The binder covered a surface of the minor tail protein from Burkholderia cepacia complex that was made mostly of strands and loops, with acidic, basic and aromatic side chains among stretches of exposed backbone.

The target sequence was: MTLKTSGLDFKRFYNDSKFWHEDTYNDDVLLHVDGRVLSPDADPSGVKDNAVVEIRSGWVDNIPADVAGGADGMSLKNYFLHWQKQQSTATLVVECPREYLEAVIAAVTATGGKVQGSGQ

The starting antibody Fv, numbered sequentially along each chain, was: VH: EVQLVESGGSVVQPGRALRLSCAASGIRLFRLAVYWVRQAPGKGLEWLGYITNDDGDTYYADSVKGRFTISRDNSKNTLYLQMNSLRIEDTAVYYCAKLPDAFRRGGSTPNVWGQGTTVTVSS VL: QSVLTQPRSVSGSPGQSVTISCTGTSSDIGGLLFVSWYQQHPGKAPKFMIYDVSKLSSGVPDRFSGSKSGNTASLIISGLQAEDEADYYCSSLTDDLRIVFGGGTQLTVL

Computed backbone of the complex, before any changes:
């Protein structure tokens, strides 16, 4: 099943250094951009933001350990989906008096958030 | 080293079915887009279809659409070409291949052809 | 009828250069964006020679080269040797990601 996304989102994904270290690579990639095969000479940054990008095939290896649940490789489609899910999540550091820590943790949890490193 | 080896070619009568196998070694098939190509005696190369990595979406040439089916068994690291309603014009050497893609970032899986398996359809 | 047109045959003497052309004849061939070249000796499987228009496959001597101008790709073989006598095929993609091959060119080394 092909994945469709916007040119803007595909470019953000492709240029996200959290997902693409120097040794992270892809292979067997087949992309459509507005219904046409992406040229082998094309820089992905030249894709228009409002283009429809279809990921038809592709594999990614040497995935950074902290971005895709510890997998060392997966399809380009699934890798994009992991990136996309991460974009809907915000991370912040909260500084509060220790006497309110439990209440802050409870408020974060009650709104669907996750707390890491509490009191650390 | 990446290798692809075809098997299952034989002599069959028109209207019969035959299943070809393409066994891979040196790489997991679910990571590849893999192609079936054939060559009739004294003729050029004809693309038949391919299967993409991961989900295994399949695409077929018009000449075989509806009669041929490509599938993959990941536990055996083997690709199949199921050929139904065989015709005399299906007589050919059949190859599976990892053909070059045009877009990539970094690495490159080696481009390989299998050695071929011969299908003869005759009455 | 192939959407990629190649001459039926070409010939050359040892040490000479030959060019084999591959011309897209249909608007749905994607402007020859993804051109590969294959060598096939009789009774053998095809071998990748050139991919992505001009990139040599591993182990292919650099006397083989590829180029593209407009809707025509070219395989250039310089310093012809007897073992270069073979059939040569080009391939490309259509706009809907189907792979097409040229009809093949028989190279004779005289």
């Amino acid at each position: 099943m092909t994945l469709k996304t916007s040119g803007l989102d595909f470019k953000r994904f492709y240029n996200d250094s959290k997902f693409w270290h120097e040794d992270t690579y892809n292979d067997d990639v087949l992309l459509h951009v507005d219904g046409r095969v992406l040229s082998p000479d094309a820089d992905p940054s030249g894709v228009k933001d409002n283009a429809v990008v279809e990921i038809r095939s592709g594999w990614v290896d040497n995935i950074p350990a902290d971005v895709a649940g510890g997998a060392d490789g997966m399809s380009l489609k699934n890798y994009f989906l992991h990136w996309q899910k991460q974009q809907s999540t915000a991370t912040l550091v909260v500084e509060c008096p220790r006497e309110y820590l439990e209440a802050v943790i409870a408020a974060v949890t009650a709104t669907g958030g996750k707390v890491q490193g509490s009191g650390q | 080293e990446v290798q692809l080896v075809e098997s299952g070619g034989s002599v069959v009568q028109p209207g019969r079915a035959l299943r070809l196998s393409c066994a891979a070694s040196g790489i997991r098939l679910f990571r590849l887009a893999v192609y079936w190509v054939r060559q009739a005696p004294g003729k050029g190369l004809e693309w038949l279809g391919y299967i993409t990595n991961d989900d295994g979406d399949t695409y077929y040439a018009d000449s075989v659409k509806g009669r041929f089916t490509i599938s993959r068994d990941n536990s055996k690291n083997t690709l199949y070409l199921q050929m139904n309603s065989l015709r005399i014009e299906d007589t050919a050497v059949y190859y599976c291949a990892k053909l070059p893609d045009a877009f990539r970032r970094g690495g490159s899986t080696p481009n390989v052809w299998g050695q071929g398996t011969t299908v003869t359809v005759s009455s | 009828q192939s959407v990629l047109t190649q001459p039926r045959s070409v010939s050359g003497s040892p040490g000479q250069s030959v060019t084999i052309s591959c011309t897209g004849t249909s608007s749905d061939i994607g402007g020859l964006l993804f051109v590969s070249w294959y060598q096939q000796h009789p009774g053998k499987a095809p071998k990748f020679m050139i991919y992505d228009v001009s990139k040599l496959s591993s182990g292919v001597p650099d006397r083989f080269s590829g180029s593209k101008s407009g809707n025509t790709a070219s395989l250039i073989i310089s310093g012809l040797q007897a073992e270069d006598e073979a059939d040569y095929y080009c391939s490309s993609l259509t706009d809907d990601l189907r792979i097409v091959f040229g009809g093949g060119t028989q190279l004779t080394v005289l």

All structures were computer models, and effects on binding were predicted from them rather than measured. Initially, heavy-chain CDR-H3 lay against target Asp27, Asp28 and nearby hydrophobic residues. CDR-H1 and CDR-H2 covered the target from Arg56 to Asp61 and reached Lys77, while the light chain met it between His32 and Pro40. Each trial was built on and compared with the best design so far, called the reference.

The first trial changed heavy-chain Ala33 to Asn, heavy-chain Asp101 to His and light-chain Leu33 to Tyr, and outperformed the starting design in silico. The aspartate had sat near target Asp27 and Asp28, so histidine, which rested on Asp28 and Leu30, plausibly relieved charge repulsion. The asparagine added a hydrogen bond to target Ser57, and the tyrosine extended a contact with target Ser39 to include Pro40. All three replacements were carried forward, their separate contributions unknown.

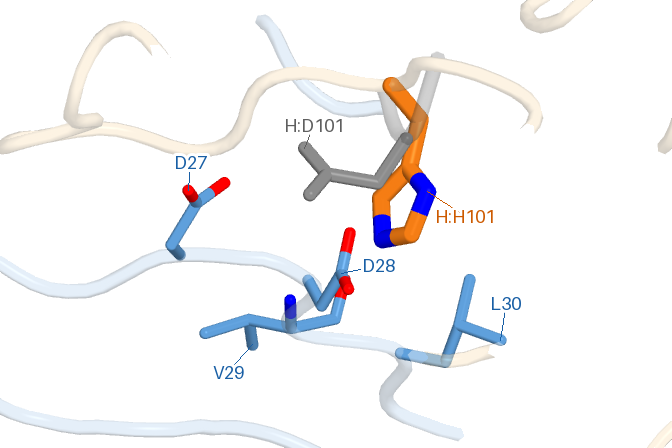
Heavy-chain Asp101 to His beside target Asp27, Asp28 and Leu30, with the old side chain gray, the new one orange and target residues blue. Throughout, dashed lines are the polar contacts of just the one model drawn; the description keeps to bonds found in a majority of the models.

Changing heavy-chain Asp57 to Gly and heavy-chain Ser108 to Arg was expected to reduce affinity greatly. The aspartate had hydrogen-bonded to the backbone of target Met1, while the serine only grazed target Asp27. A loosened loop or a crowded arginine could have been responsible, but the variant could not be placed reliably on the target.

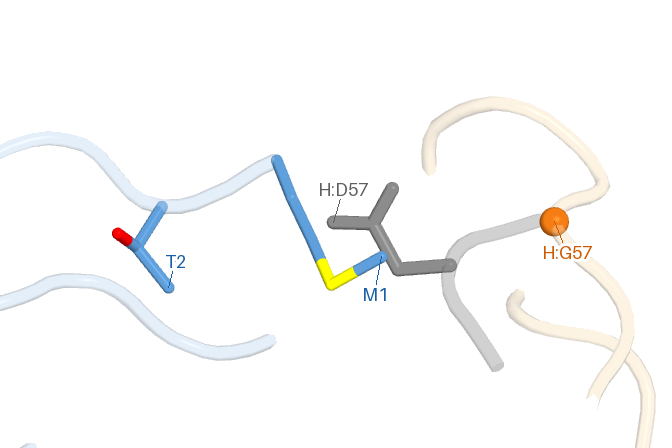
Heavy-chain Asp57 to Gly near target Met1 and Thr2.

Heavy-chain Arg31 to Lys, tried alone, outperformed the reference in silico and was retained. Both side chains lay against target Trp59 and formed a salt bridge with Asp61, so the local contacts did not explain the gain. Elsewhere, heavy-chain Tyr50 regained a contact with target Leu30 lost in the first trial, and light-chain Leu97 left target Val37.

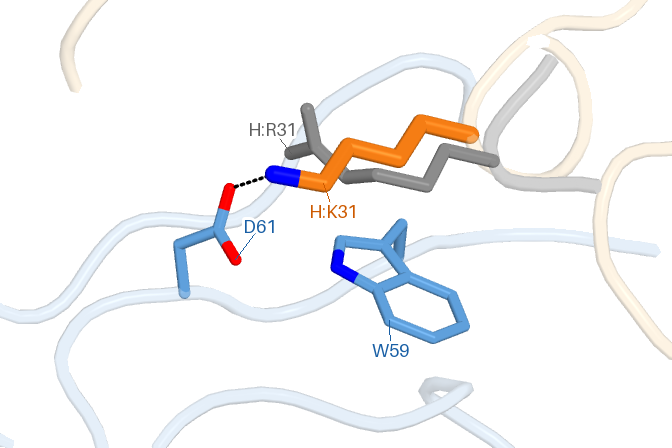
Heavy-chain Arg31 to Lys beside target Trp59 and Asp61.

The fourth trial, heavy-chain Tyr50 to Asn with heavy-chain Asp55 to Tyr, underperformed severely in silico. It removed both the ring touching target Leu30 and the charge paired with target Lys77. No dependable binding geometry emerged, and either loss might have mattered.

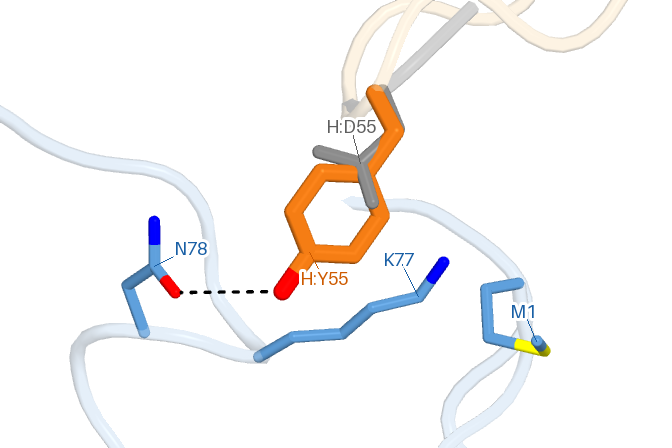
Heavy-chain Asp55 to Tyr near target Met1, Lys77 and Asn78.

Reduced affinity was expected from heavy-chain Asp55 to Val combined with heavy-chain Ala102 to Pro. Valine could not keep the salt bridge to target Lys77, a plausible cost, and proline leaned on target Pro40 where alanine had met Asp28. Contacts elsewhere also lapsed, including the bond from heavy-chain Asp57 to target Met1.

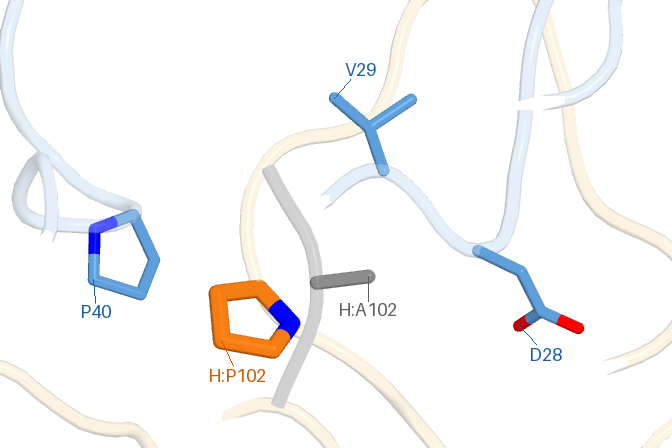
Heavy-chain Ala102 to Pro among target Asp28, Val29 and Pro40.

With heavy-chain Ala102 to Val, light-chain Ser27 to Asp and light-chain Gly30 to Trp, the design underperformed by a wide margin in silico. Valine touched target Leu30 instead of Asp28, tryptophan gained contact with target Arg36 and Val37, and aspartate found no stable partner. Heavy-chain Asn33 meanwhile lost its hydrogen bond to the backbone of target Asp28, suggesting that added bulk disturbed the central fit.

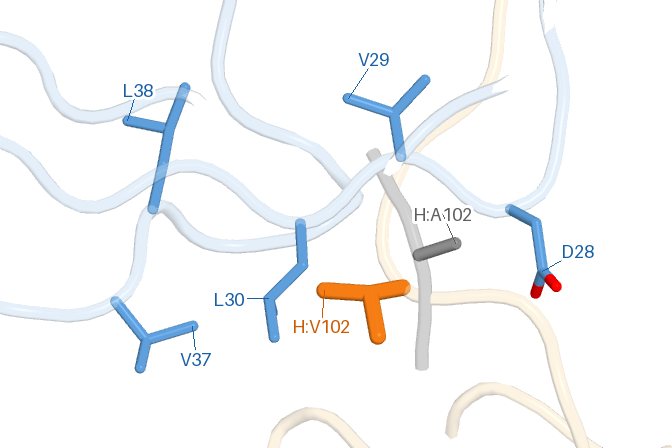
Heavy-chain Ala102 to Val near target Asp28, Val29 and Leu30.

The seventh trial changed heavy-chain Arg105 to Pro, Ser108 to Asn and Thr109 to Ala, and was expected to reduce affinity sharply. The arginine had rested against target Tyr14 and Trp20 and paired its backbone with that of Asn26. The threonine had hydrogen-bonded to target Asp27, which the serine scarcely reached. Losing these attachments offered a likely explanation, although the new complex was too uncertain to interpret.

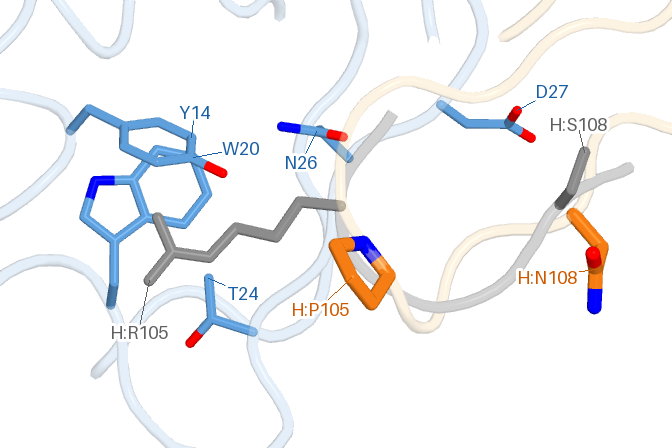
Heavy-chain Arg105 to Pro and Ser108 to Asn near target Tyr14, Trp20, Asn26 and Asp27.

Heavy-chain Arg104 to Asn together with light-chain Phe34 to Asn greatly underperformed the reference in silico and gave no reliable pose. The phenylalanine had covered the target loop from Val37 to Pro40, a surface that a small amide would probably cover poorly. The arginine had made only glancing contacts, though its charge may have complemented target Asp27.

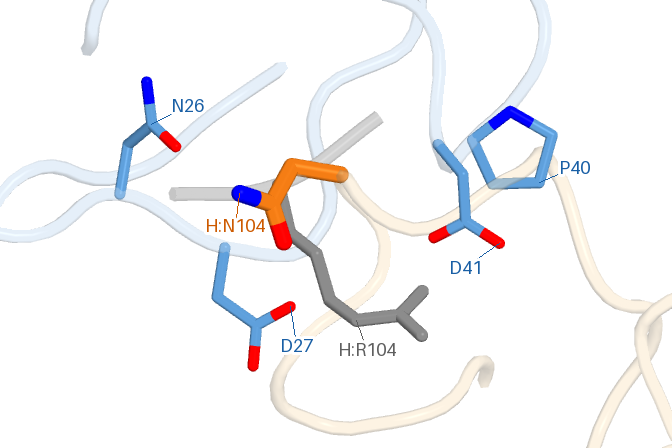
Heavy-chain Arg104 to Asn, overlaid on the reference pose, near target Asn26, Asp27, Pro40 and Asp41.

A large reduction in affinity was also expected for heavy-chain Lys31 to Tyr with heavy-chain Asp55 to Trp. Neutral aromatic rings replaced the salt-bridge partners of target Asp61 and Lys77, respectively. The binding mode became uncertain, consistent with a need for complementary charge at one or both sites.

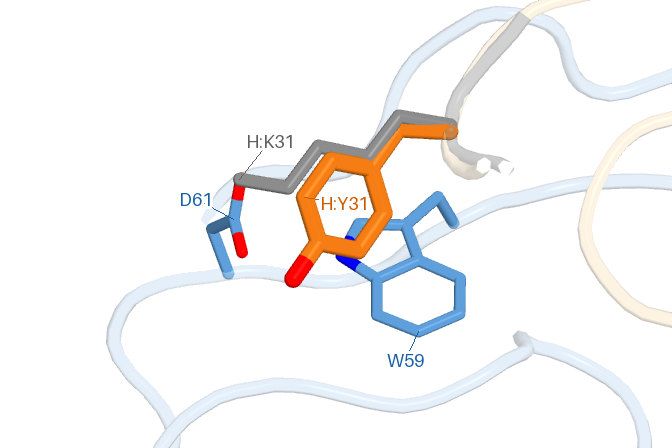
Heavy-chain Lys31 to Tyr, overlaid on the reference pose, beside target Trp59 and Asp61.

The single replacement of the tenth trial, heavy-chain Leu32 to Trp, underperformed heavily in silico. Tryptophan pressed against target Asp28, which leucine had only brushed, but neighbouring heavy-chain Asn33 lost its bond to that residue's backbone. Heavy-chain Tyr50 and Thr52 also parted from target Leu30 and Ser57. The larger ring apparently made its contact at the expense of others.

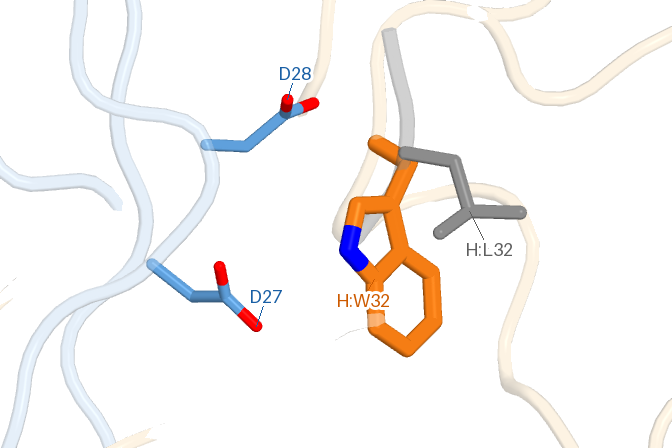
Heavy-chain Leu32 to Trp beside target Asp27 and Asp28.

Changing heavy-chain Asp54 to Tyr, His101 to Trp and Arg104 to Asn was expected to reduce affinity greatly. In the reference, the aspartate touched target Ser75, the histidine touched target Leu30, and the arginine skimmed the surface. The larger rings may not have fitted, but there was no trustworthy pose in which to check this.

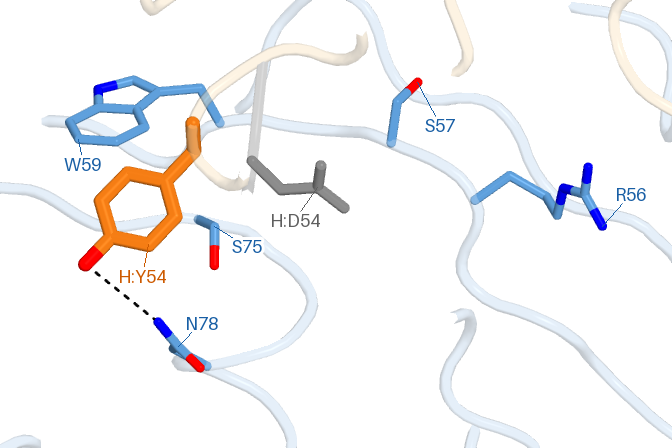
Heavy-chain Asp54 to Tyr near target Trp59, Ser75 and Asn78.

Heavy-chain Arg105 to Pro, now tried alone, underperformed drastically in silico, again without a settled pose. This replacement was therefore damaging even without its partners from the seventh trial. Proline lacks both the reach of arginine and a backbone amide hydrogen, so it probably gave up contact with target Tyr14 and Trp20 and disrupted pairing with Asn26.

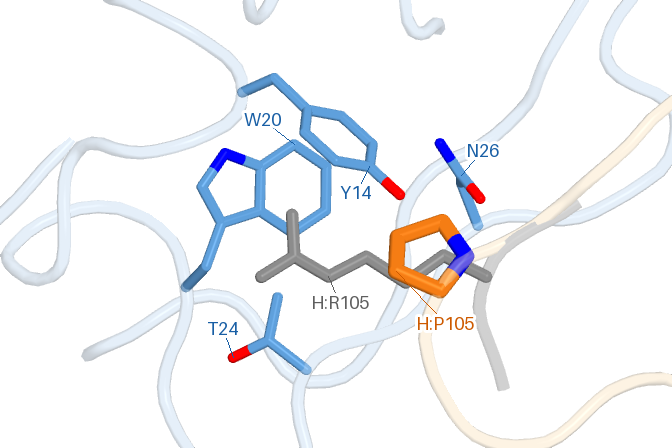
Heavy-chain Arg105 to Pro beside target Tyr14, Trp20 and Asn26.

The thirteenth trial combined heavy-chain Asp55 to Trp, heavy-chain Ala102 to Ile and light-chain Asp95 to Tyr, and much lower affinity was expected. The aspartates had paired with target Lys77 and Arg36, and the alanine had sat against target Asp28. With no credible placement of the variant, lost charge could not be distinguished from excess bulk.

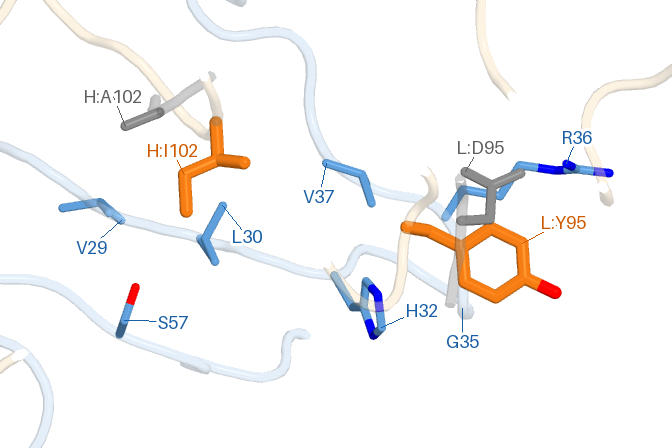
Light-chain Asp95 to Tyr and heavy-chain Ala102 to Ile, overlaid on the reference pose, near target Leu30, His32, Arg36 and Val37.

Heavy-chain Phe103 to His with light-chain Asp95 to Asn was expected to enhance affinity, and both entered the reference. Phenylalanine had lain among target Tyr14, Val29, Leu31, Leu38 and Pro44. Histidine instead touched target Leu38 and Pro40, hydrogen-bonded to the backbone of Leu38 and Ser39, and extended the backbone pairing with Val29 to include Asp28. The asparagine gave up the salt bridge to target Arg36 but still lay against it and kept the bonds to His32 and Val37. The new hydrogen bonds may have driven the gain, although neither replacement was tested alone.

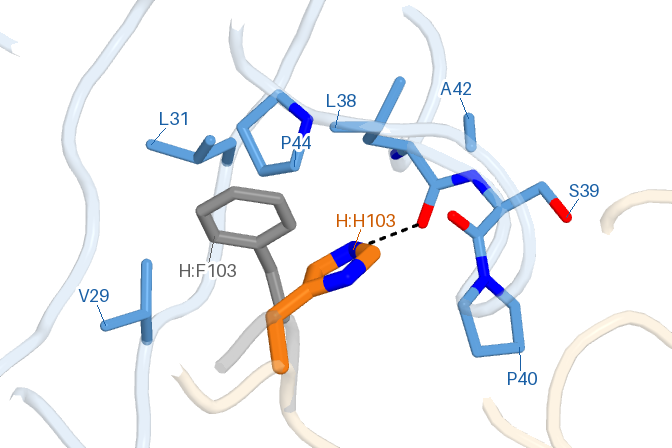
Heavy-chain Phe103 to His among target Val29, Leu38, Ser39 and Pro40.

A variant carrying heavy-chain Tyr50 to Asn and heavy-chain Asn53 to Ser underperformed this reference in silico. Serine preserved the hydrogen bond to the backbone of target Gly58 but not the close packing there, and the tyrosine's faint contact with target Leu30 disappeared. The shorter side chains may have left the interface less well filled.

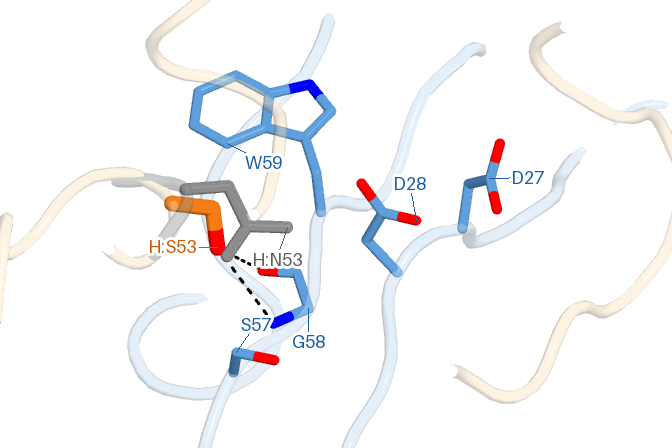
Heavy-chain Asn53 to Ser near target Ser57, Gly58 and Trp59.

Heavy-chain Asn33 to Phe with heavy-chain Asn53 to Tyr was expected to reduce affinity steeply. The asparagines had hydrogen-bonded to target Asp28, Ser57 and Gly58, whereas the rings merely rested on Leu30, Gly58 and Trp59. Heavy-chain Tyr59 also lost its bond to target Arg56. Aromatic contact seemed a poor substitute for this polar network.

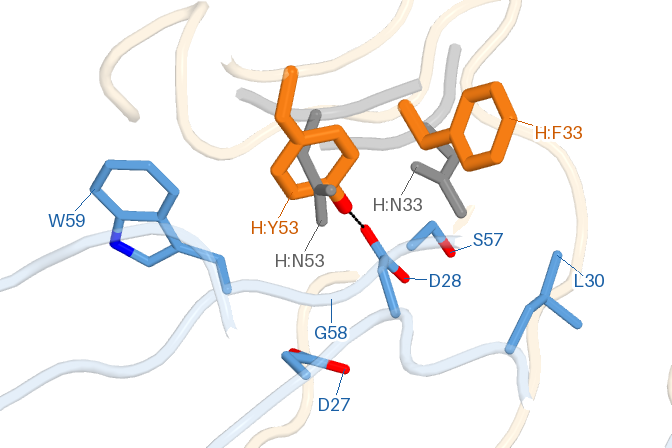
Heavy-chain Asn53 to Tyr and Asn33 to Phe near target Asp28, Leu30, Gly58 and Trp59.

The best design was that of the fourteenth trial, carrying heavy-chain Lys31, Asn33, His101 and His103 with light-chain Tyr33 and Asn95. It far outperformed the starting design in silico, and its interface was modelled with moderate confidence.

Its sequence was: VH: EVQLVESGGSVVQPGRALRLSCAASGIRLFKLNVYWVRQAPGKGLEWLGYITNDDGDTYYADSVKGRFTISRDNSKNTLYLQMNSLRIEDTAVYYCAKLPHAHRRGGSTPNVWGQGTTVTVSS VL: QSVLTQPRSVSGSPGQSVTISCTGTSSDIGGLYFVSWYQQHPGKAPKFMIYDVSKLSSGVPDRFSGSKSGNTASLIISGLQAEDEADYYCSSLTNDLRIVFGGGTQLTVL

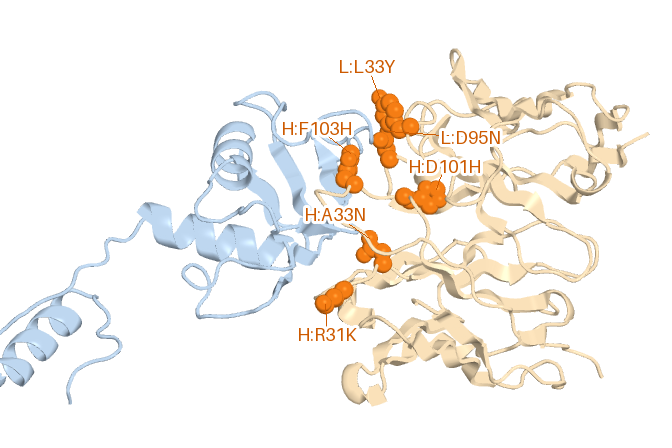
The whole final complex, with the target pale blue, the binder pale orange and side chains that differ from the start as orange spheres.

Overall, the predictions favored a binder that met the target's acidic centre and exposed backbone with modestly sized hydrogen-bonding residues. These were heavy-chain Asn33, Asn53 and His103, accompanied by histidine in place of aspartate at heavy-chain position 101, although all were judged in combinations. Around them, the favored heavy chain offered Lys31 to target Trp59 and Asp61, an acidic Asp55 to target Lys77, and a long Arg105 to target Tyr14 and Trp20. Aromatic light-chain Tyr33 and Phe34 covered the loop around target Pro40, while a neutral amide sufficed beside target Arg36. The predictions disfavored proline at heavy-chain position 105 and tryptophan at heavy-chain position 32, as well as every combination that removed heavy-chain Asp55, enlarged heavy-chain Ala102 or shortened heavy-chain Tyr50. Extra bulk was best avoided where it came at the cost of hydrogen bonds around target Asp28.